# A nanobody at the tail of a DNA methylase

A phenylalanine ends the chain of our target, a DNA methylase from Gammaproteobacteria (possibly just one domain of it). That residue and the leucine and valine before it form a hydrophobic tail, which shares the binding site with nearby helices and loops.

Target sequence: MGKNITAQELGIDLVQGGEGALFKWLLASFLMGKRIRAQAAVQTYQVIVDRHGRDTPGKLAACSSQELVRMLGEGGYARYDESTAVRLLALANKLMDEYGGTVSAMSAASADRREFEKRLRDFNGIGPKTAEIFMAEAGEVLF

Starting nanobody: DVQLVESGGGLVQPGGSLRLSCAASESTLRGRSMAWYRQGPGEQRELVAVIFYFGLTFYADSVKGRFTISRDNAKNMVYLLMSNLRPEDTAVYYCNRRNAEPWGQGTQVTVSS

Co-folded model of the target and the binder:
């Protein structure tokens, strides 16, 4: 069955896990929204979050581009690794700069789901697929 | 099935306080952000405060520092504590999930000397 990996399958509790869970799901959705194998996206998420502890925007933004490229390689996310590393840093920094580092603040600033999805797609590298993946599980938590 | 019952409104003097309550079913509340809205005379309904199931809160600028939203998930209740009330806070207050219908009857808050 060719299906998107769920937040539950990654151990992300969107109901009880708070902002930490929301950011983790955003990161996972970003990785899964590319045209790469689901296995590589999942493994890379686990490398970044579980192995290297980069589970907040601040911790992710503290990485150098080279560190992120190495983590992407550890997860088998070798295709587009340099551009992905740049976009991950940009995602974390934009979230901190514009929304105080939280997805929930972006939701609160948005009048509805449509406006939130527009804000989400303003992030470099977040296209319609990434937004679809994210909102499928986070939408009801946020709205 | 969505049922929302707001209560606790009334007439208060400027500077006064009120605590609004919202009773809802567990199925309405579980996993959902909840919000208080208000609608003044001749105005559109506006968002006042949001509370996420996990407890984070956000407020409209006009009420920040004066209002506190809270929830008791075990009792299926959402609250709005309003302090330092002003005449412009006069409105019918509604509790709901975000961007959802139906709306309850609301509870009237009137701030007048």
């Amino acid at each position: 069955m060719g299906k998107n990996i769920t937040a539950q399958e990654l151990g992300i509790d969107l109901v009880q896990g708070g902002e930490g869970a929301l950011f983790k799901w955003l990161l996972a959705s970003f990785l899964m929204g590319k045209r790469i194998r689901a296995q590589a996206a999942v493994q890379t998420y686990q490398v970044i979050v579980d192995r290297h502890g980069r589970d907040t925007p601040g911790k992710l933004a503290a990485c150098s581009s080279q560190e992120l490229v190495r983590m992407l390689g550890e997860g088998g996310y070798a295709r587009y690794d340099e551009s992905t590393a740049v976009r991950l840093l940009a995602l974390a920094n934009k979230l901190m700069d514009e929304y105080g580092g939280t997805v929930s603040a972006m939701s609160a600033a948005s009048a509805d789901r449509r406006e939130f999805e527009k804000r989400l797609r303003d992030f470099n590298g977040i296209g319609p697929k990434t937004a679809e993946i994210f909102m499928a599980e986070a939408g009801e938590v946020l709205f | 099935d969505v049922q929302l019952v707001e209560s606790g409104g009334g007439l208060v003097q400027p500077g006064g306080s009120l605590r609004l309550s919202c009773a809802a079913s567990e199925s309405t509340l579980r996993g959902r952000s909840m919000a208080w809205y208000r609608q003044g005379p001749g105005e559109q309904r506006e968002l006042v405060a949001v509370i996420f199931y996990f407890g984070l809160t956000f407020y409209a600028d006009s009420v920040k520092g004066r209002f506190t939203i809270s929830r008791d998930n075990a009792k299926n209740m959402v609250y709005l504590l309003m302090s330092n009330l002003r005449p412009e806070d006069t409105a019918v207050y509604y509790c709901n999930r975000r961007n959802a219908e139906p709306w309850g009857q609301g509870t009237q808050v009137t701030v007048s000397s």

Every structure and verdict here comes from computer prediction, with nothing measured at the bench. Residues are numbered sequentially, without an antibody numbering scheme. Each trial makes one or more swaps in the template, the best nanobody so far, and is compared with it.

## The CDR2 aromatics and their partners

Which way does predicted affinity move with Phe58Leu?

Result: Downward. In CDR2, Phe58 lies against the target's helix at Ser104, Ala105 and Ala108. With leucine, the complex cannot be placed reliably. A flat ring probably covers these small residues better than a branched chain does.

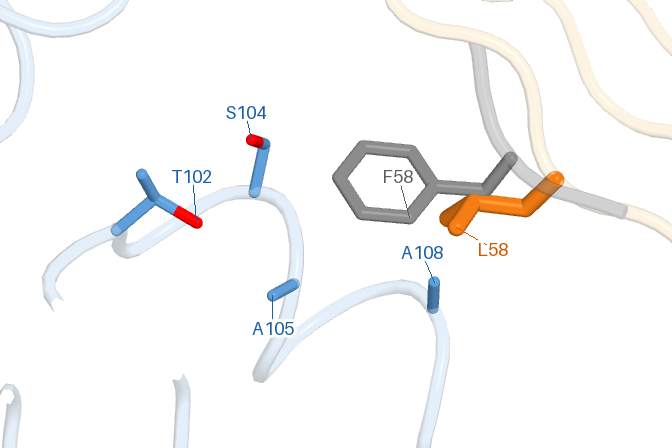
Phe58Leu beside target Ser104, Ala105 and Ala108, with the old side chain gray, the new one orange and target residues blue. Here and below, any dashes link polar atoms that lie close in one sampled model; the text counts only contacts that most of the models share.

Is Phe54Trp, also in CDR2, a predicted improvement or a regression?

Result: Neither; it performs on par. The larger ring keeps the contacts with the target's Gly18 and Leu22 and reaches its Val141. There seems to be room, but the extra contact earns nothing here.

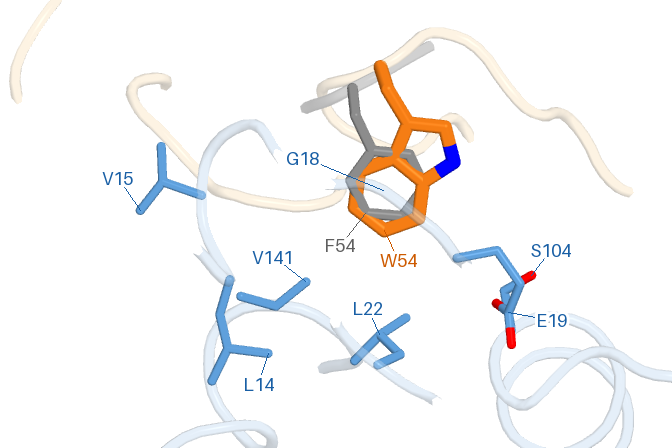
Phe54Trp near target Gly18, Leu22 and Val141.

True or false: Arg32Lys + Ala100Gly boosts predicted affinity.

Result: False; it goes down. Arg32 in CDR1 forms a salt bridge with the target's Glu140, while Ala100 in CDR3 has no lasting contact. The variant gives no dependable pose. Lysine's shorter reach or glycine's flexibility could be responsible.

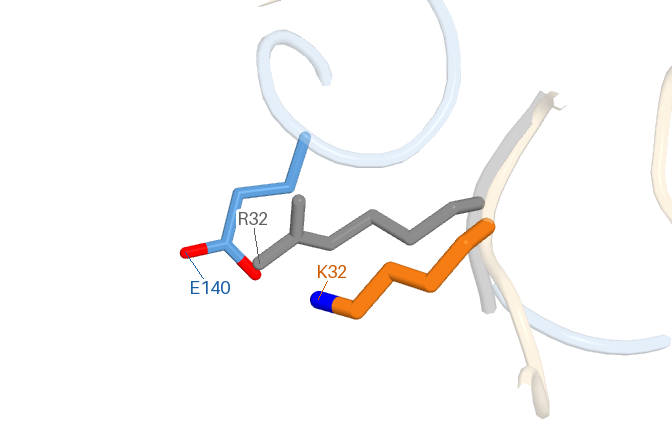
Arg32Lys near target Glu140.

Where does Phe54Thr send predicted affinity?

Result: Downward. The ring against the target's Gly18 and Leu22 is gone, and the pose becomes uncertain. Since tryptophan is tolerated, this spot probably needs more hydrophobic bulk than threonine offers.

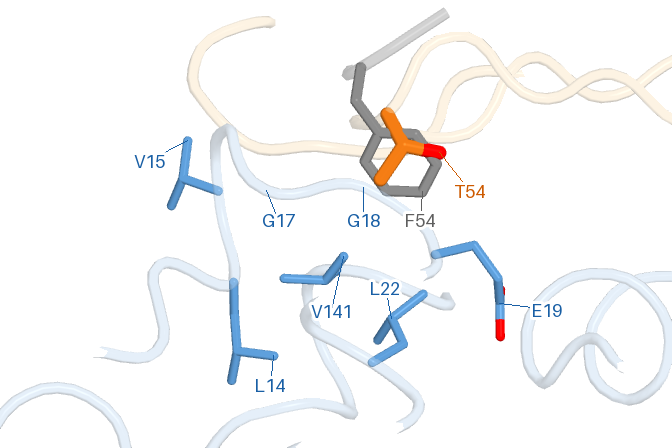
Phe54Thr laid onto the earlier design's pose, near target Gly18, Leu22 and Val141.

For modelled binding, is Tyr53Ser + Asn99Thr a step forward or back?

Result: A step back. Tyr53 in CDR2 rests on the target's Val15, and Asn99 in CDR3 on its Asp112. No trustworthy pose emerges after the swaps. Serine would cover valine poorly, but we cannot separate its effect from threonine's.

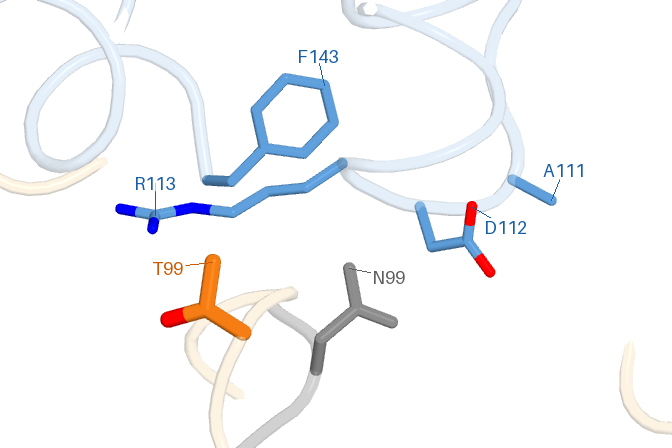
Asn99Thr near target Ala111 and Asp112.

## CDR1, CDR2 and the target's tail

True or false: Gly31Lys strengthens predicted binding.

Result: False; it stays level. Gly31 in CDR1 only grazes the target's Val15, Glu140 and Val141. Lysine leans on Val15, but the binder's Arg32 now sits near the target's Arg113. Repulsion between those positive charges may cancel any gain.

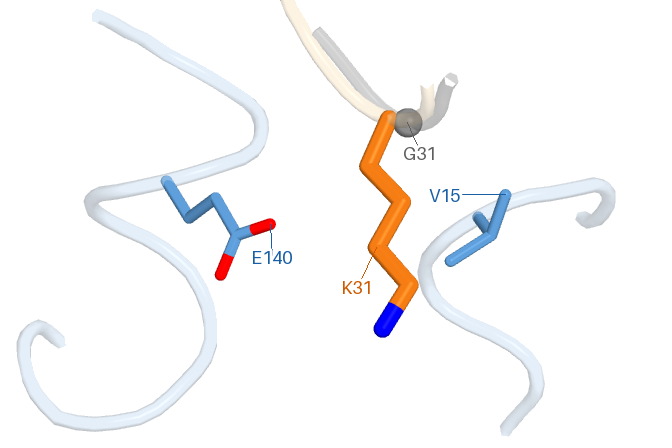
Gly31Lys near target Val15 and Glu140.

In which direction does Ser33Ala shift predicted affinity?

Result: Upward. Ser33 in CDR1 hydrogen-bonds to the backbone of the target's Leu142, whereas alanine just brushes Val141 and Leu142. The contacts alone don't explain the gain, though a methyl group may suit these greasy neighbors better than a hydroxyl. Ala33 joins the template.

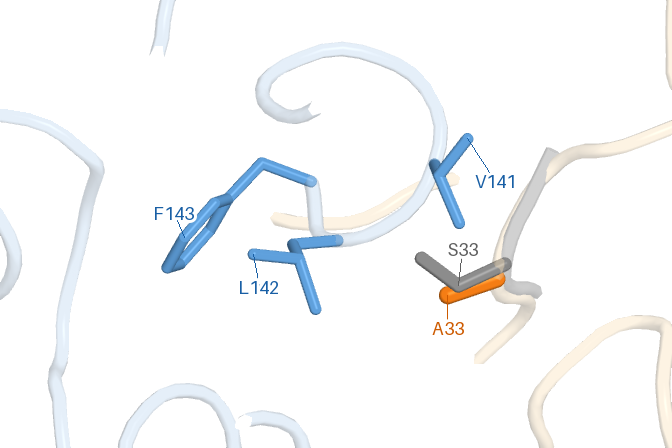
Ser33Ala beside target Val141, Leu142 and Phe143.

Does Phe52Tyr improve on the template's predicted binding, or fall behind?

Result: Neither; it keeps pace. This CDR2 ring still sits against the target's Ser104 and Leu142, and its new hydroxyl bonds to Ser107 and the backbone of Ser104 and Ala108. Meanwhile, the binder's Arg98 loses its bond to the Ser107 side chain, so the exchange may be even.

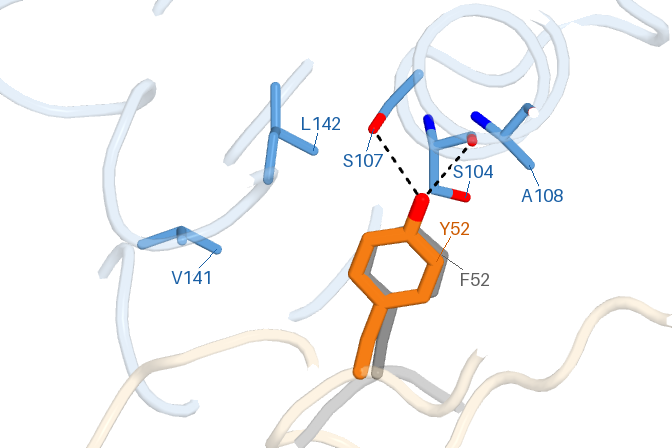
Phe52Tyr among target Ser104, Ser107, Ala108 and Leu142.

True or false: Phe52Met + Phe54Trp raises predicted affinity.

Result: True, by a large margin. Met52 keeps the contacts with the target's Ser104 and Leu142 and adds Val141. Trp54 spans the target's Gly18, Glu19, Leu22 and Val141 and hydrogen-bonds to Glu19. The binder's Ala33 gains a backbone-to-backbone bond with Val141, while its Arg32 comes away from Glu140.

Flexible methionine may let the tail and the larger ring settle together. Trp54 alone was neutral on an earlier template, but Met52 is untested alone, so the credit stays with the pair. Both enter the template.

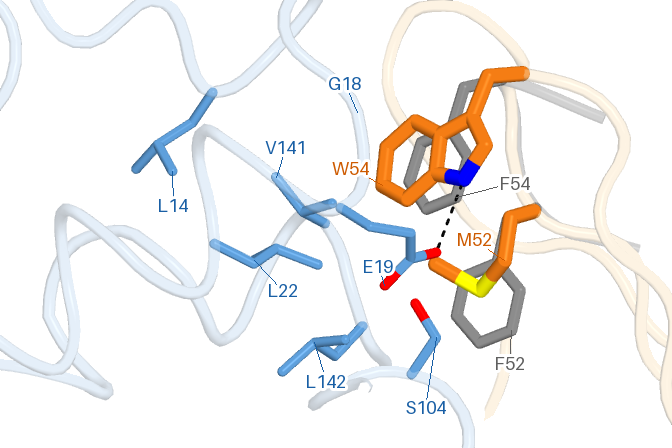
Phe52Met + Phe54Trp near target Glu19, Leu22, Ser104, Val141 and Leu142.

## CDR3 and the helix face

What happens to predicted affinity with Phe58Trp + Arg98Lys?

Result: It falls sharply. Arg98 in CDR3 lies against the target's Phe143 and bonds to the Ser107 side chain and the backbone of Ser107 and Ser110. Changing it along with the ring on the target's helix leaves no reliable pose, and either swap could be the cause.

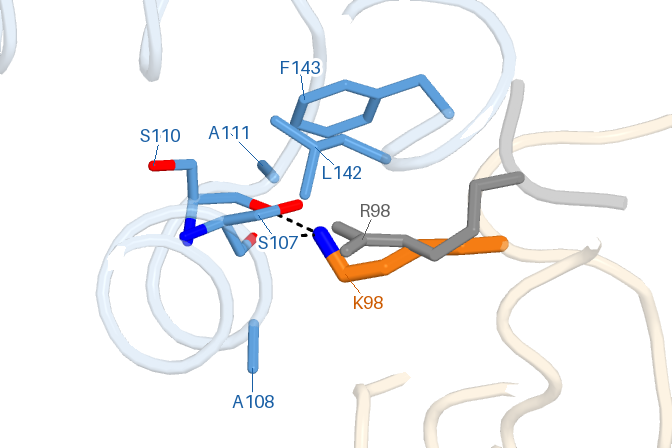
Arg98Lys near target Ser107, Ser110 and Phe143.

Is Arg30Lys + Arg98Lys predicted to be an improvement or a regression?

Result: A regression. Arg30 in CDR1 skims the target's Val15 and Gln16, and lysine there holds no contact. Lys98 keeps the backbone bonds and the contact with the target's Phe143, but misses the Ser107 side chain. Arginine's broader head may matter, though neither swap is isolated.

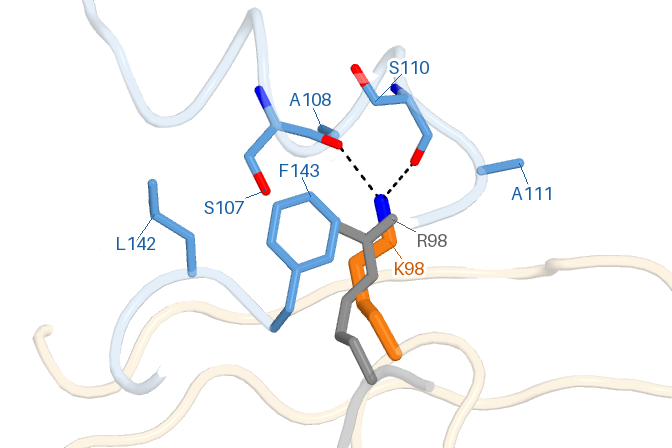
Arg98Lys beside target Ser107, Ser110 and Phe143.

True or false: Glu101Gly tightens modelled binding.

Result: False; it stays level. Neither residue at this CDR3 position holds on to the target, which probably explains the indifference.

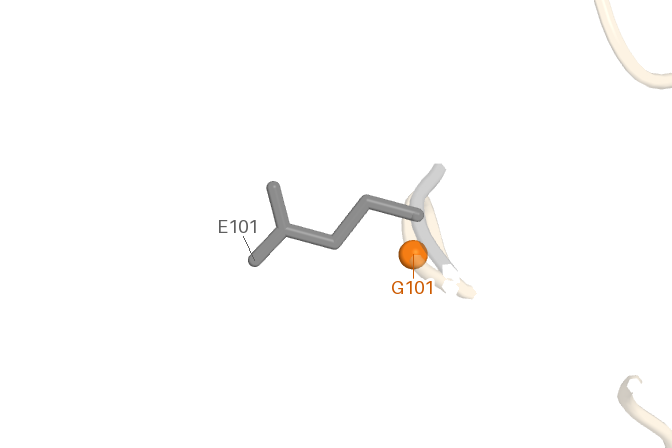
Glu101Gly, with no target residue close enough to be drawn.

Which way does Phe58Tyr take predicted affinity?

Result: Steeply downward. Tyrosine keeps the contacts with the target's Ser104, Ala105 and Ala108, and even adds hydrogen bonds to Ser104 and the Ala105 backbone. The contacts don't account for the drop. Perhaps stripping water from the hydroxyl costs more than its bonds repay.

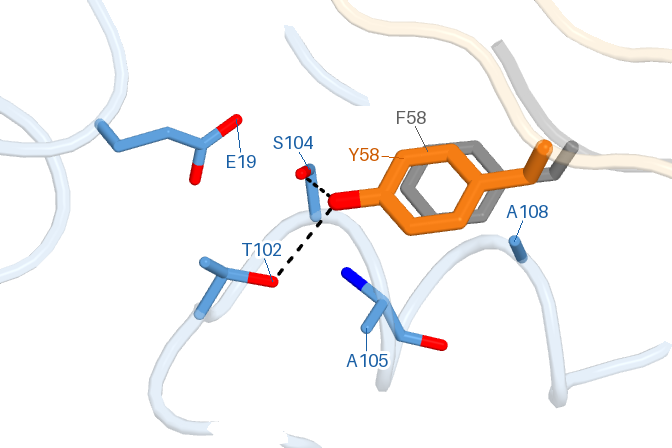
Phe58Tyr against target Ser104, Ala105 and Ala108.

## Around the target's Glu19 and Val15

In predicted binding, is Leu56Ser a gain or a loss?

Result: A gain. Leu56 in CDR2 presses against the target's Glu19, and serine hydrogen-bonds to it instead. A carboxylate plausibly prefers a hydroxyl neighbor to a hydrocarbon. Ser56 goes into the template.

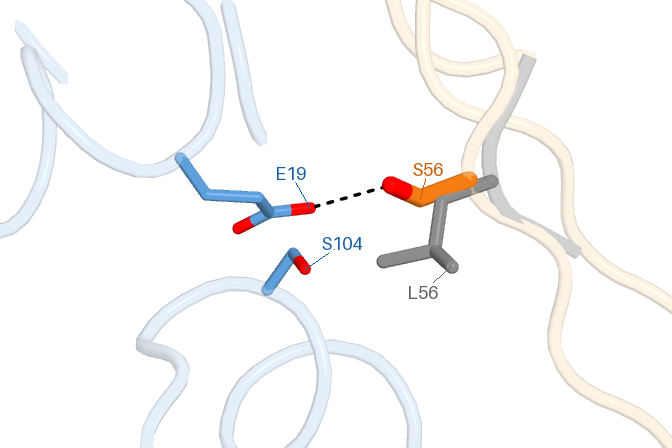
Leu56Ser near target Glu19 and Ser104.

True or false: Ser56Gly increases predicted affinity.

Result: False; it plunges. Glycine loses hold of the target's Glu19. Together with leucine's showing, this suggests that serine's value lies in its hydrogen bond more than its small size, although glycine may also loosen the loop.

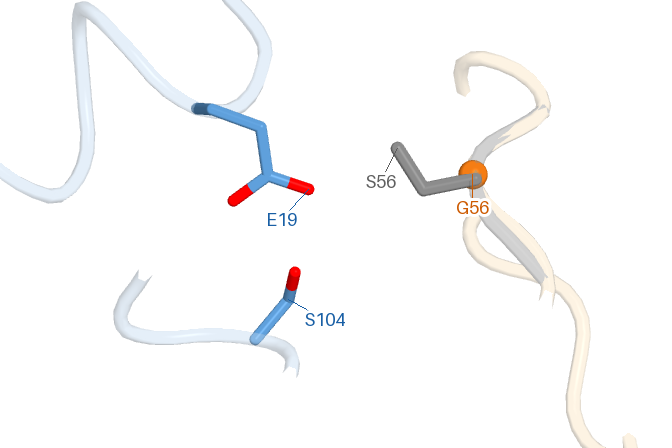
Ser56Gly near target Glu19 and Ser104.

Where does predicted affinity go with Tyr53Glu + Phe58Tyr?

Result: Far down. Glu53 makes only glancing contact with the target's Val15 and Gln16, and the binder's Met52 loses the target's Val141 and Leu142. Tyr58 bonds to the helix as before. It was very costly by itself on the previous template, so glutamate's share is unclear.

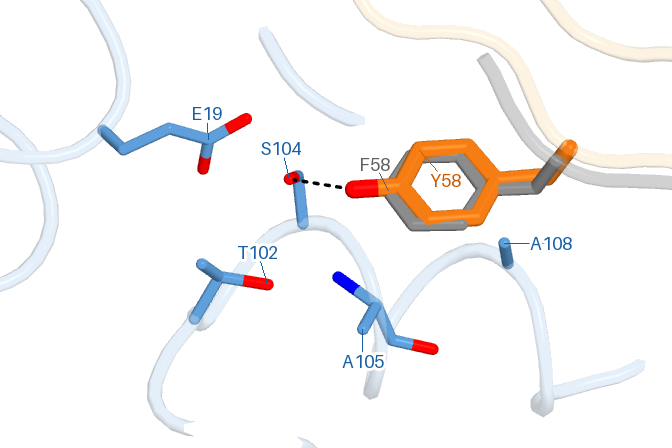
Phe58Tyr near target Ser104, Ala105 and Ala108.

Is Arg32Phe + Tyr53Pro an advance or a setback for modelled binding?

Result: A large setback. Phe32, like the template's arginine, scarcely reaches the target's Glu140 and Val141. Pro53 gives up the target's Val15 for Val141, which the binder's Met52 loses. The binder's Arg97 gains a bond to the target's Phe143 backbone, evidently without compensating. Proline may distort CDR2, but the swaps are entangled.

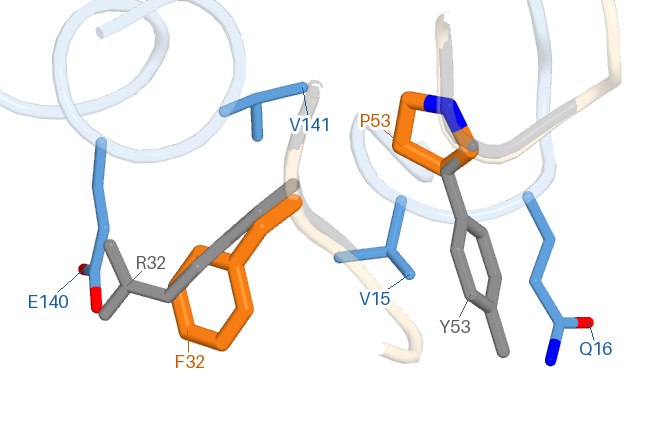
Arg32Phe + Tyr53Pro near target Val15, Gln16, Glu140 and Val141.

True or false: Gly31Leu lifts predicted affinity.

Result: False; it drops a long way. Leucine settles on the target's Val15, and the binder's Arg32 and Asn99 gain contact with the target's Glu140 and Asp112. Yet Met52 slips off the target's Val141 and Leu142. Lysine was tolerated before Met52 arrived, so leucine's branched shape or the changed template may explain why the fit shifts.

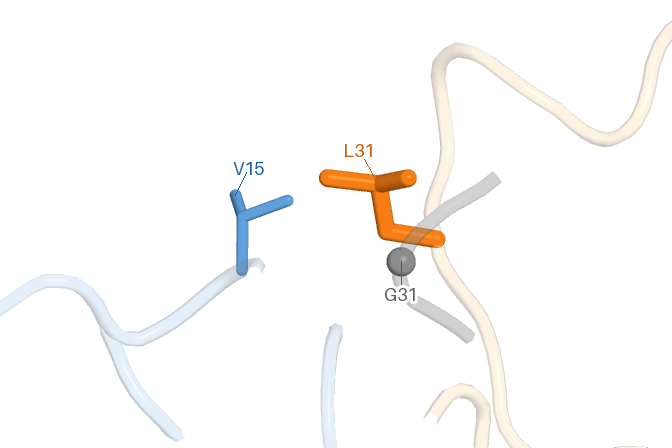
Gly31Leu beside target Val15.

## What this target wants

The best design carries Ser33Ala + Phe52Met + Phe54Trp + Leu56Ser. It is predicted to bind far better than the starting nanobody, and its interface is modelled with confidence.

Final nanobody: DVQLVESGGGLVQPGGSLRLSCAASESTLRGRAMAWYRQGPGEQRELVAVIMYWGSTFYADSVKGRFTISRDNAKNMVYLLMSNLRPEDTAVYYCNRRNAEPWGQGTQVTVSS

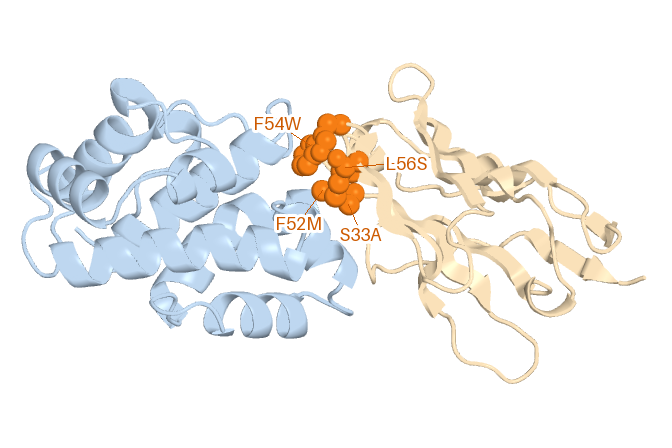
The whole final complex, with the target pale blue, the binder pale orange and side chains that differ from the start as orange spheres.

The predictions favor a close hydrophobic fit around the target's tail. That means a small, nonpolar Ala33 whose backbone pairs with the target's Val141, a flexible Met52 against Val141 and Leu142, and a large Trp54 reaching across to Gly18 and Leu22. The target's Glu19 calls for hydrogen-bond donors, supplied by Trp54 and Ser56, and its helix at Ser104 to Ala108 is best served by plain phenylalanine at binder position 58.

They also favor keeping the binder's Tyr53 on the target's Val15, Arg98 at Ser107, Ser110 and Phe143, and Asn99 bonded to the Ala111 backbone. That evidence is weaker, since these positions change only in pairs.

In the binder, the predictions argue against leucine or tyrosine at 58, threonine at 54, glycine at 56 and leucine at 31. Be wary of swaps that pull Met52 off the tail, and do not assume that an extra hydrogen bond will improve predicted binding.